Nanobody design against a DUF1508 domain-containing protein

The target was a DUF1508 domain-containing protein from Amycolatopsis.

Target sequence: MKNADDRRPGNVRTPRFQLIGGHDGSTRWRLLGSNNVSLGLGVVDYRDSTECATAIQWLCRNLSRTRMDLTHLNGIQWRWVLHSGSGPIATATRPYGRKIEAKRGYERFVAAVGIAAESGSDGRILDWRAKYRLDSPP

Starting nanobody, numbered sequentially: EVQLVESGGGLVQAGGSLRLSCAASGSISSIFLEGWYRQAPGKQRVVVASITSDGTAIYSNSVKGRFTISRDNAKNTVYLQMNSLKPEDTAVYYCWLLDDDLNSYWGQGTQVTVSS

Modelled complex:
């Protein structure tokens, strides 16, 4: 089942952050693109949704203070990794077959962060996304 | 499940050296990213060095030129060679691993104390 907001009027889906809850109360985030595909995933385990939202807001405001590195996995695949002074903070949701594809994936992630920040979809309004509610299943 | 065990910490005089080791065991899928973090009393845990599965190393500015991270793939062990140690390097050092499924794992930490 697809995410419920795939079919909005005007066929424009705003890139946005979505919180992902663990069964132990921890929280991570993902960034959804305009086609509802996950462009990136936070790699830090936050204590609760408030800390996670704060980290999202920091990222939106401080992207220029981050550094990206392309990682070659098993000699076959590539994944981008985003670093802050606190360590790695985000990575591509999936690996790519070519280095250029991973770089382009990062560029889409960065563009989506900017759009989410400008539209107010930077985690200020917490959304325990339909993916974790009964109307999320495929 | 992956378990990380650090070793090699201890007490050392300023200017001295230590080598930390982190052995990974358990049901390890492909390793994506590994690193060393440290936490001084009352401070946030921060990155010291990280290394990708393809061997690219990244260092915090405070340790560049003094610390070297390396990996022995055959032993699933990552090392942190710490030279020219300073009192401000005093901290608990934690090993960290991120696998291809984006699960993160932390070691229990090893104390490094640098006396002046």
């Amino acid at each position: 089942m697809k995410n419920a907001d795939d079919r909005r009027p005007g066929n424009v889906r705003t890139p946005r952050f979505q919180l992902i809850g663990g069964h132990d109360g921890s929280t991570r985030w993902r960034l959804l693109g305009s086609n509802n595909v996950s462009l990136g995933l936070g790699v830090v385990d936050y204590r609760d949704s408030t800390e996670c939202a704060t980290a999202i807001q920091w990222l939106c405001r401080n992207l220029s203070r981050t550094r990206m590195d392309l990682t070659h996995l098993n000699g076959i695949q590539w994944r981008w990794v985003l670093h802050s002074g606190s360590g790695p903070i985000a990575t591509a949701t999936r690996p790519y077959g070519r280095k250029i594809e991973a770089k382009r994936g990062y560029e889409r992630f960065v563009a989506a962060v900017g759009i989410a920040a400008e539209s107010g979809s930077d985690g200020r309004i917490l959304d325990w996304r339909a993916k974790y509610r009964l109307d999320s299943p495929p | 499940e992956v378990q990380l065990v650090e070793s090699g910490g201890g007490l050392v005089q300023a200017g001295g050296s230590l080598r930390l080791s982190c052995a990974a065991s358990g049901s390890i899928s492909s390793i994506f990213l590994e690193g060393w973090y440290r936490q001084a009393p009352g401070k946030q845990r921060v990155v010291v060095a990280s290394i990708t599965s393809d061997g690219t190393a990244i260092y915090s500015n405070s340790v560049k030129g003094r610390f070297t991270i390396s990996r022995d793939n055959a032993k699933n062990t990552v090392y942190l060679q710490m030279n020219s140690l300073k009192p401000e390097d005093t901290a608990v050092y934690y090993c960290w691993l991120l696998d291809d499924d984006l699960n993160s794992y932390w070691g229990q930490g090893t104390q490094v104390t640098v006396s002046s």

Nothing was measured in the lab, and every structure and outcome here is a computed prediction.

Step 1. The predicted binding verdict for S104→R in the binder was that it worsened. S104, in CDR3, had hydrogen-bonded to D45 on a target loop. Arginine might seem a natural partner for that acid, but it could not be placed reliably, so the cause was unclear. The starting sequence remained the working design.

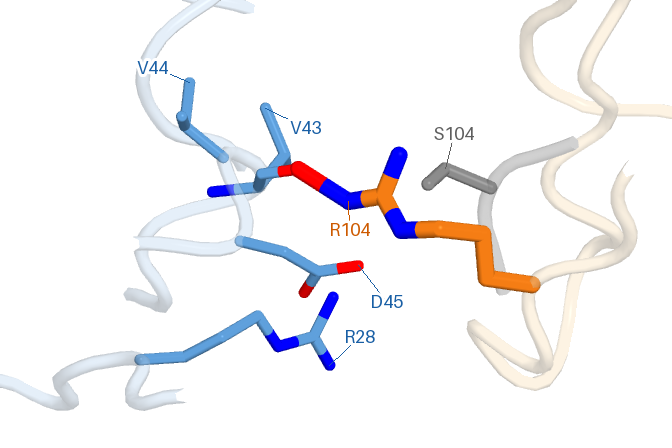
S104→R near target R28, V43 and D45, with the old side chain gray, the new one orange and target residues blue. Here and below, any dashes link polar atoms that lie close in one sampled model; a bond that most other predictions lack is treated as absent in the text.

Step 2. The variant with D54→Q and W96→V was predicted to bind far less strongly. D54, in CDR2, had lain against target H72 and hydrogen-bonded to its backbone, while W96, in CDR3, had rested on target P88. Losing a broad ring against proline may have been costly, but the pose was uncertain and neither mutation could be singled out. Both were dropped.

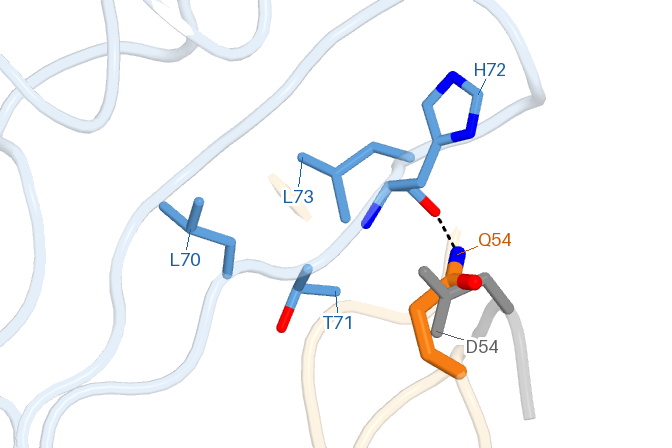
D54→Q beside target T71, H72 and L73.

Step 3. For L33→F with L98→I, the predicted outcome was a loss of affinity. L33, in CDR1, had touched target P88, and L98, in CDR3, target V43. Both replacements stayed hydrophobic but changed shape. No dependable pose emerged to explain the loss, and neither was kept.

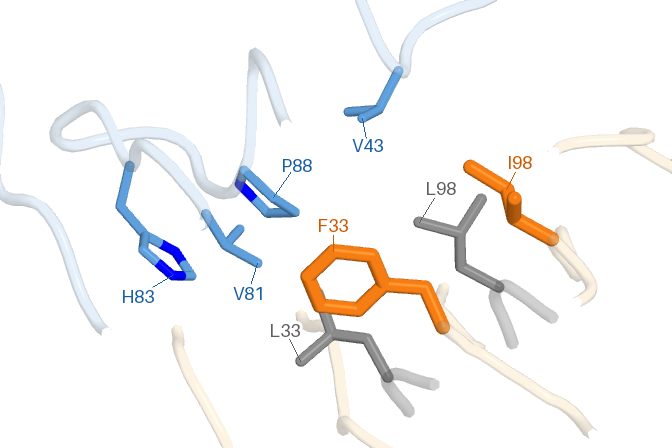
L33→F and L98→I near target V43, V81, H83 and P88.

Step 4. Computed binding for L33→F with L102→Y was much weaker. Besides the contact of L33 with target P88, the pair altered a busy CDR3 site, where L102 had packed against target L41, R79 and T91 and hydrogen-bonded through its backbone to R28. The new rings had no reliable placement, and both were discarded.

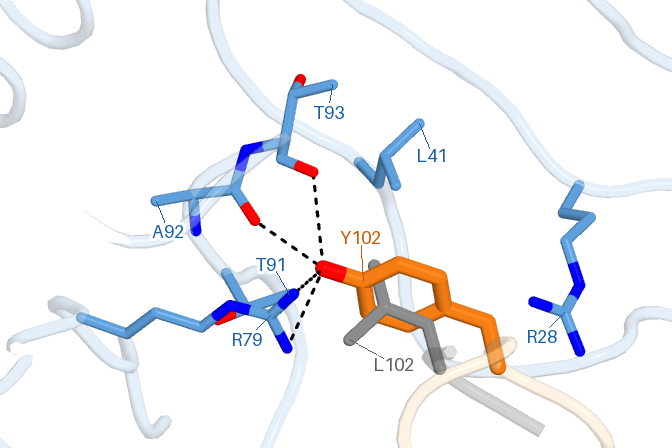
L102→Y among target R28, L41, R79 and T91.

Step 5. In silico, F32→V raised the predicted affinity for the target. F32, in CDR1, had spread over target strand residues T71, L73, R79, V81 and T91, whereas valine reached only R79. Elsewhere, binder D100 gained a salt bridge to target R79, and binder S104 a hydrogen bond to target R28. The smaller side chain may have let CDR3 settle better. V32 entered the working design.

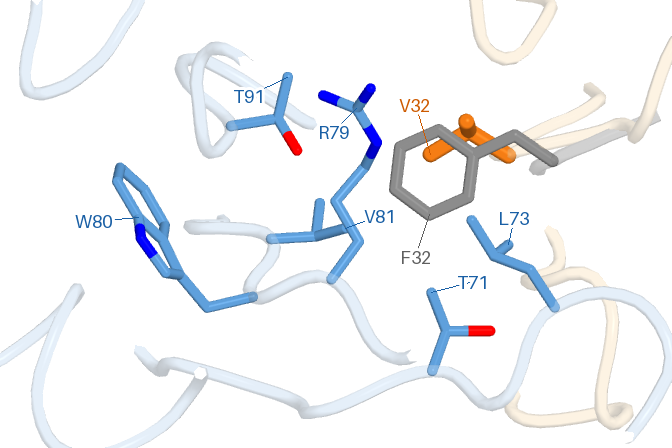
F32→V facing target T71, L73, R79, V81 and T91.

Step 6. Carrying D54→S and S104→N, the binder was expected to attach more firmly. D54 had by then only leaned on target T71, but serine hydrogen-bonded to it, using its backbone as well. N104 exchanged serine's bond to target R28 for bonds to D45 and the V43 backbone, and also packed against D45. Compact, neutral polar groups seemed to suit both sites, though the credit could not be divided. Both were carried forward.

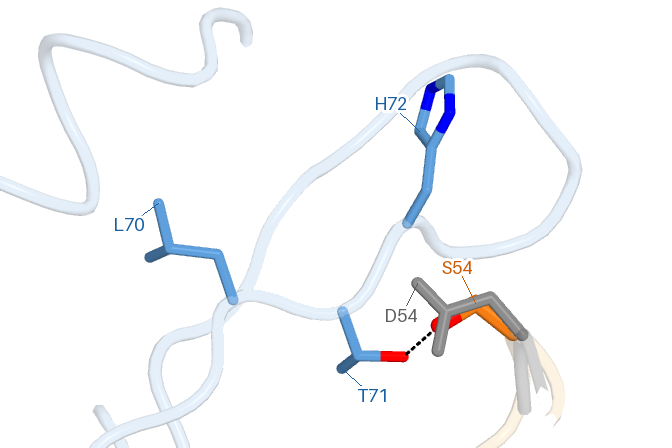
D54→S beside target L70, T71 and H72.

Step 7. The predicted verdict for L33→N with S50→P was that binding worsened sharply. L33 had covered target V81 and P88, and S50, in CDR2, had also met P88. Asparagine is a poor match for a nonpolar patch, and proline can distort a strand, but without a trustworthy pose these remained guesses. The pair was set aside.

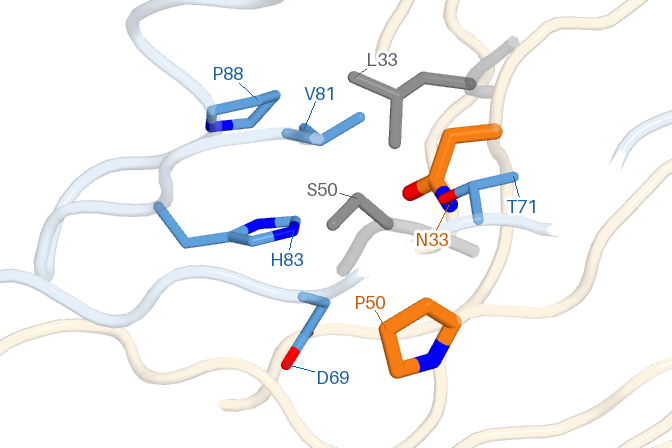
L33→N and S50→P near target V81, H83 and P88.

Step 8. The L102→D variant was expected to bind far less strongly. Leucine had nestled among target L41, R79, T91 and T93. Aspartate could not be positioned with confidence, but a charge in this packed site presumably cost more than the nearby target arginines could repay. L102 stayed.

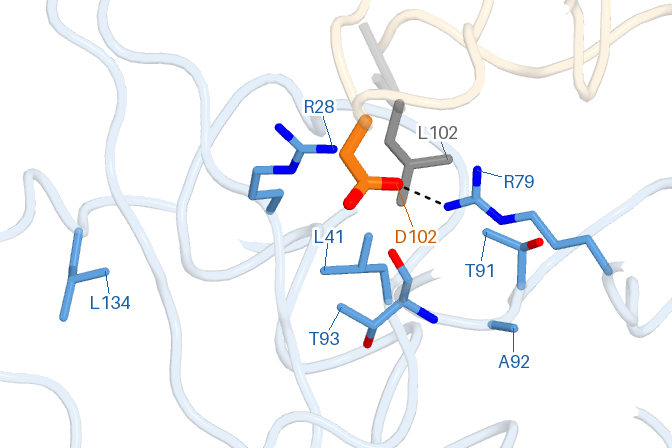
L102→D among target R28, L41, R79, T91 and T93.

Step 9. For L33→W, the predicted outcome was a large gain of affinity. Tryptophan preserved leucine's contacts with target V81 and P88 and added H83, although binder S50 lost touch with P88. The broad indole ring likely covered this stretch of target strands more fully. W33 joined the working design.

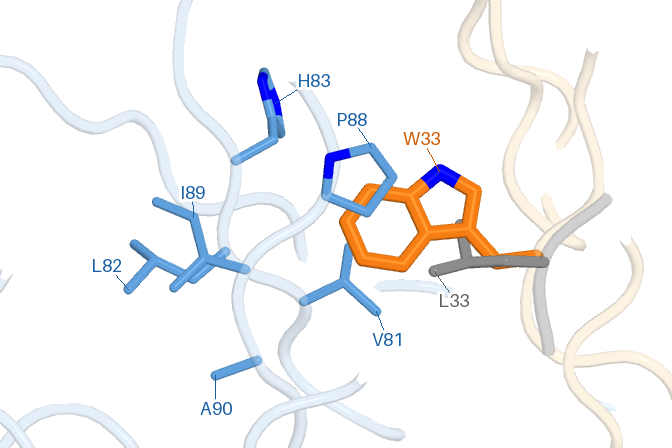
L33→W against target V81, H83 and P88.

Step 10. Computed binding for L102→Y, now on its own, was much weaker. Tyrosine held the backbone bond to target R28 and the contact with L41, but lost R79, T91 and T93. Binder D100 picked up target P95, evidently without compensating. The ring was probably too bulky to sit where leucine had, and it was rejected.

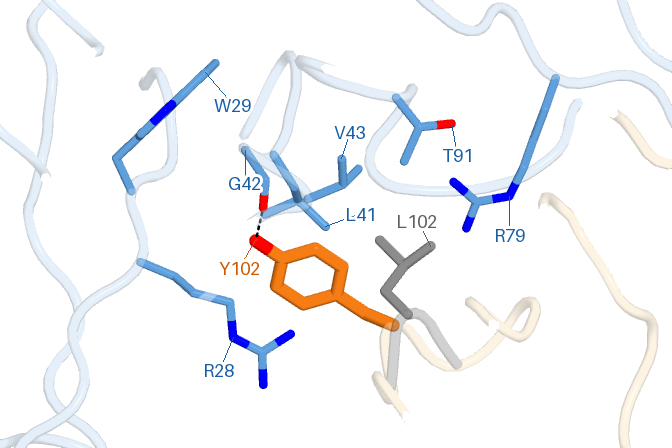
L102→Y near target R28, L41, R79 and T91.

Step 11. In silico, W33→A lowered the predicted affinity. In place of tryptophan's spread over target V81, H83 and P88, alanine merely grazed P88. Binder L102 also slipped off target R79 and T93, while binder T56 met target D69. This supported the idea that position 33 needed a large surface, and W33 was retained.

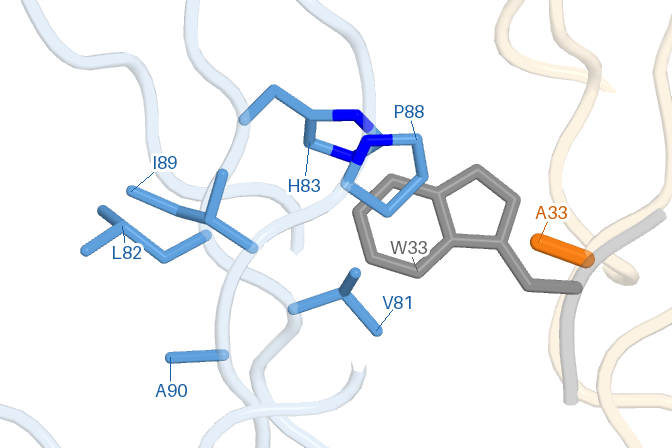
W33→A opposite target V81, H83 and P88.

Step 12. Carrying V32→E and W33→T, the binder was expected to attach far less firmly. V32 had sat against target L73 and R79, and W33 against V81, H83 and P88. Glutamate might have paired with R79, but the model gave no credible pose. Removing the indole plausibly contributed, given step 11, though glutamate's share was unknown. Neither mutation was adopted.

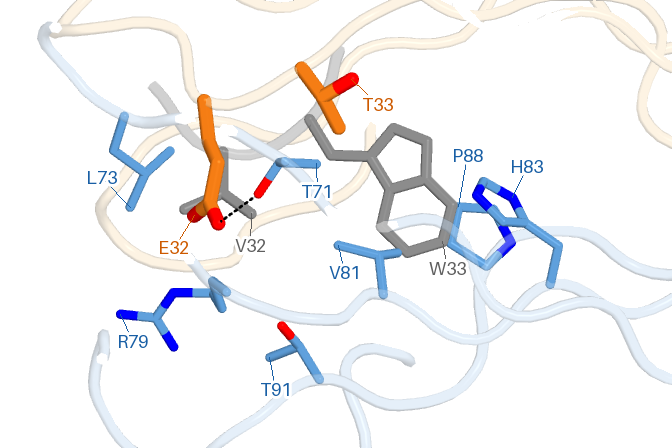
V32→E and W33→T near target L73, R79, V81, H83 and P88.

Step 13. The predicted verdict for V32→F with I58→R was that binding worsened. Phenylalanine added target T71, V81 and T91 to valine's L73 and R79. In CDR2, R58 kept isoleucine's contact with target H83 and formed a salt bridge to D69, but pressed against the like-charged R67. Binder W33 and S50 gained contacts, while S53 and S54 lost hydrogen bonds to target T71. Crowding, repulsion or both may have outweighed the gains, and the working design stood.

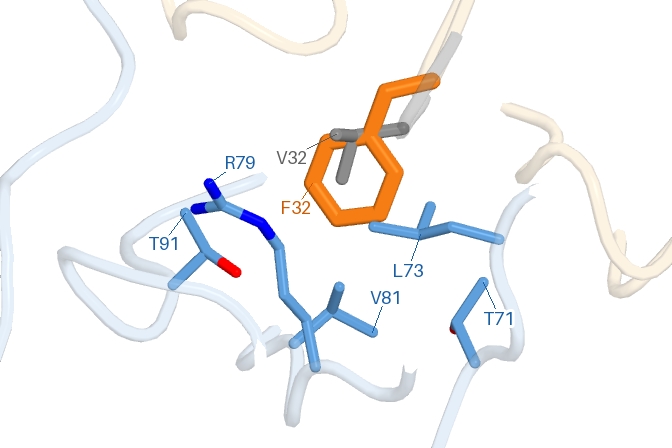
V32→F facing target T71, L73, R79, V81 and T91.

Step 14. The N104→G variant was predicted to bind less strongly. Asparagine had bonded to both target D45 and the V43 backbone, whereas glycine made no lasting contact. The amide therefore appeared to help anchor this end of CDR3, and N104 was kept.

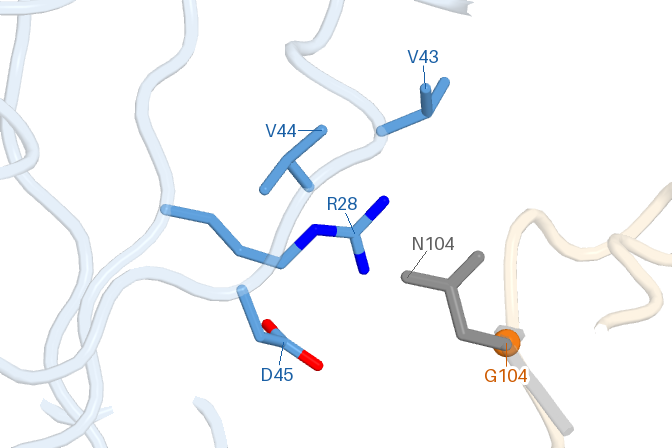
N104→G near target V43, V44 and D45.

Step 15. For L102→V, the predicted outcome was essentially no change in affinity. Valine gave up target R79 and T93 but held L41, T91 and the backbone bond to R28, and binder D100 gained target P95. A smaller aliphatic group reaching both L41 and T91 seemed sufficient. With nothing gained overall, leucine remained.

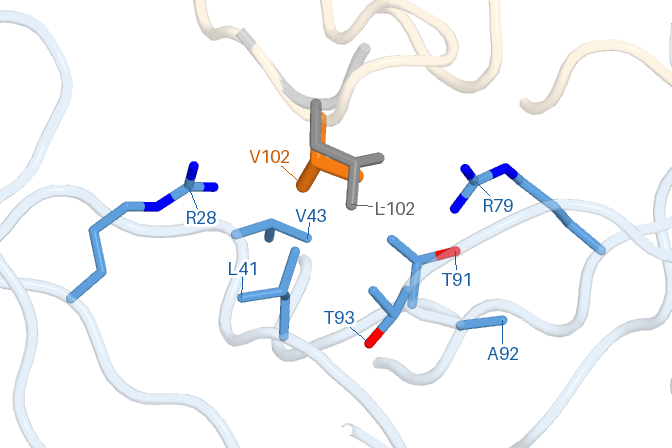
L102→V among target R28, L41, R79, T91 and T93.

Step 16. Computed binding for S54→T with L102→T was weaker. T54 touched target T71 and H72 but lacked serine's hydrogen bonds to them, and its neighbor S53 lost its own. T102 kept target L41 and the R28 bond but released R79, T91 and T93. New contacts from binder W33, S50 and W106 did not make up the difference. An extra methyl at 54 or a hydroxyl at 102 could each have hurt, and both mutations were dropped.

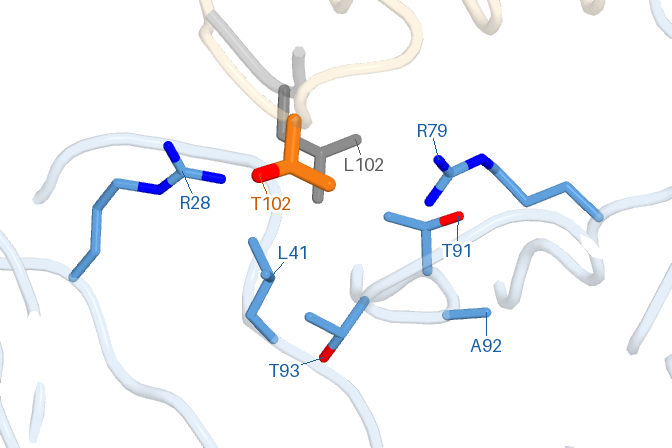
L102→T among target R28, L41, R79, T91 and T93.

Step 17. In silico, N104→R greatly lowered the predicted affinity. Arginine formed a salt bridge with target D45, but lost asparagine's bond to the V43 backbone and brought its charge close to target R28. Binder L102 also lost its bond to R28 and its contact with T91. Repulsion and bulk probably unseated CDR3, which might also account for step 1. N104 was retained.

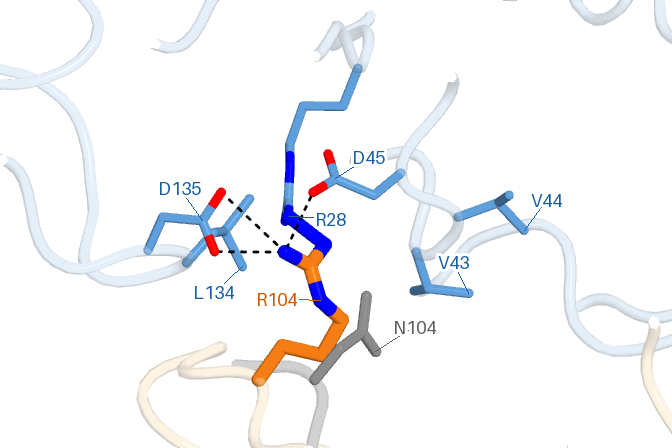
N104→R near target R28, V43 and D45.

The best design overall was the one reached in step 9, carrying F32→V, L33→W, D54→S and S104→N. Its interface was modelled with confidence, and it was predicted to bind far better than the starting nanobody.

Final sequence: EVQLVESGGGLVQAGGSLRLSCAASGSISSIVWEGWYRQAPGKQRVVVASITSSGTAIYSNSVKGRFTISRDNAKNTVYLQMNSLKPEDTAVYYCWLLDDDLNNYWGQGTQVTVSS

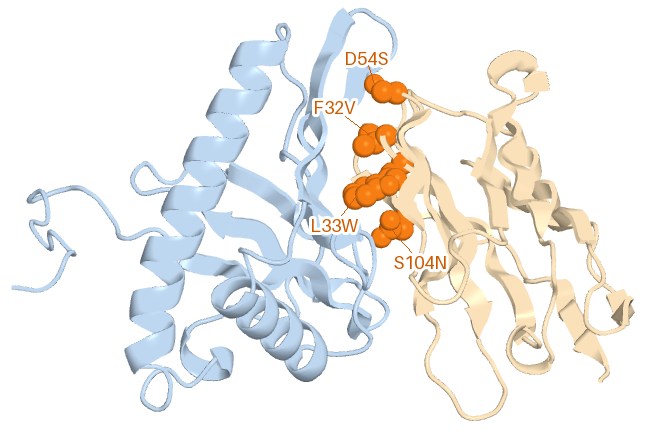
The final complex, with the target pale blue, the binder pale orange and the side chains that differ from the start shown as orange spheres.

The predictions favored a binder with tryptophan at 33, covering target V81, H83 and P88, next to a modest valine at 32, against target L73 and R79. Position 102 needed an aliphatic side chain, leucine or valine, reaching target L41 and T91 while its backbone bonded to R28. Neutral polar groups suited the other anchors: asparagine at 104 for target D45 and the V43 backbone and, on less direct evidence, serines at 53 and 54 for target T71 and H72. Binder D100 paired with target R79, and V47, I58, W96 and L98 supplied further nonpolar contacts, though none of these was varied alone.

The predictions disfavored phenylalanine at 32, shrinking 33, tyrosine or aspartate at 102, and glycine or arginine at 104. Caution also seemed warranted with any arginine aimed at target D45 or D69, since each acid had a target arginine close by.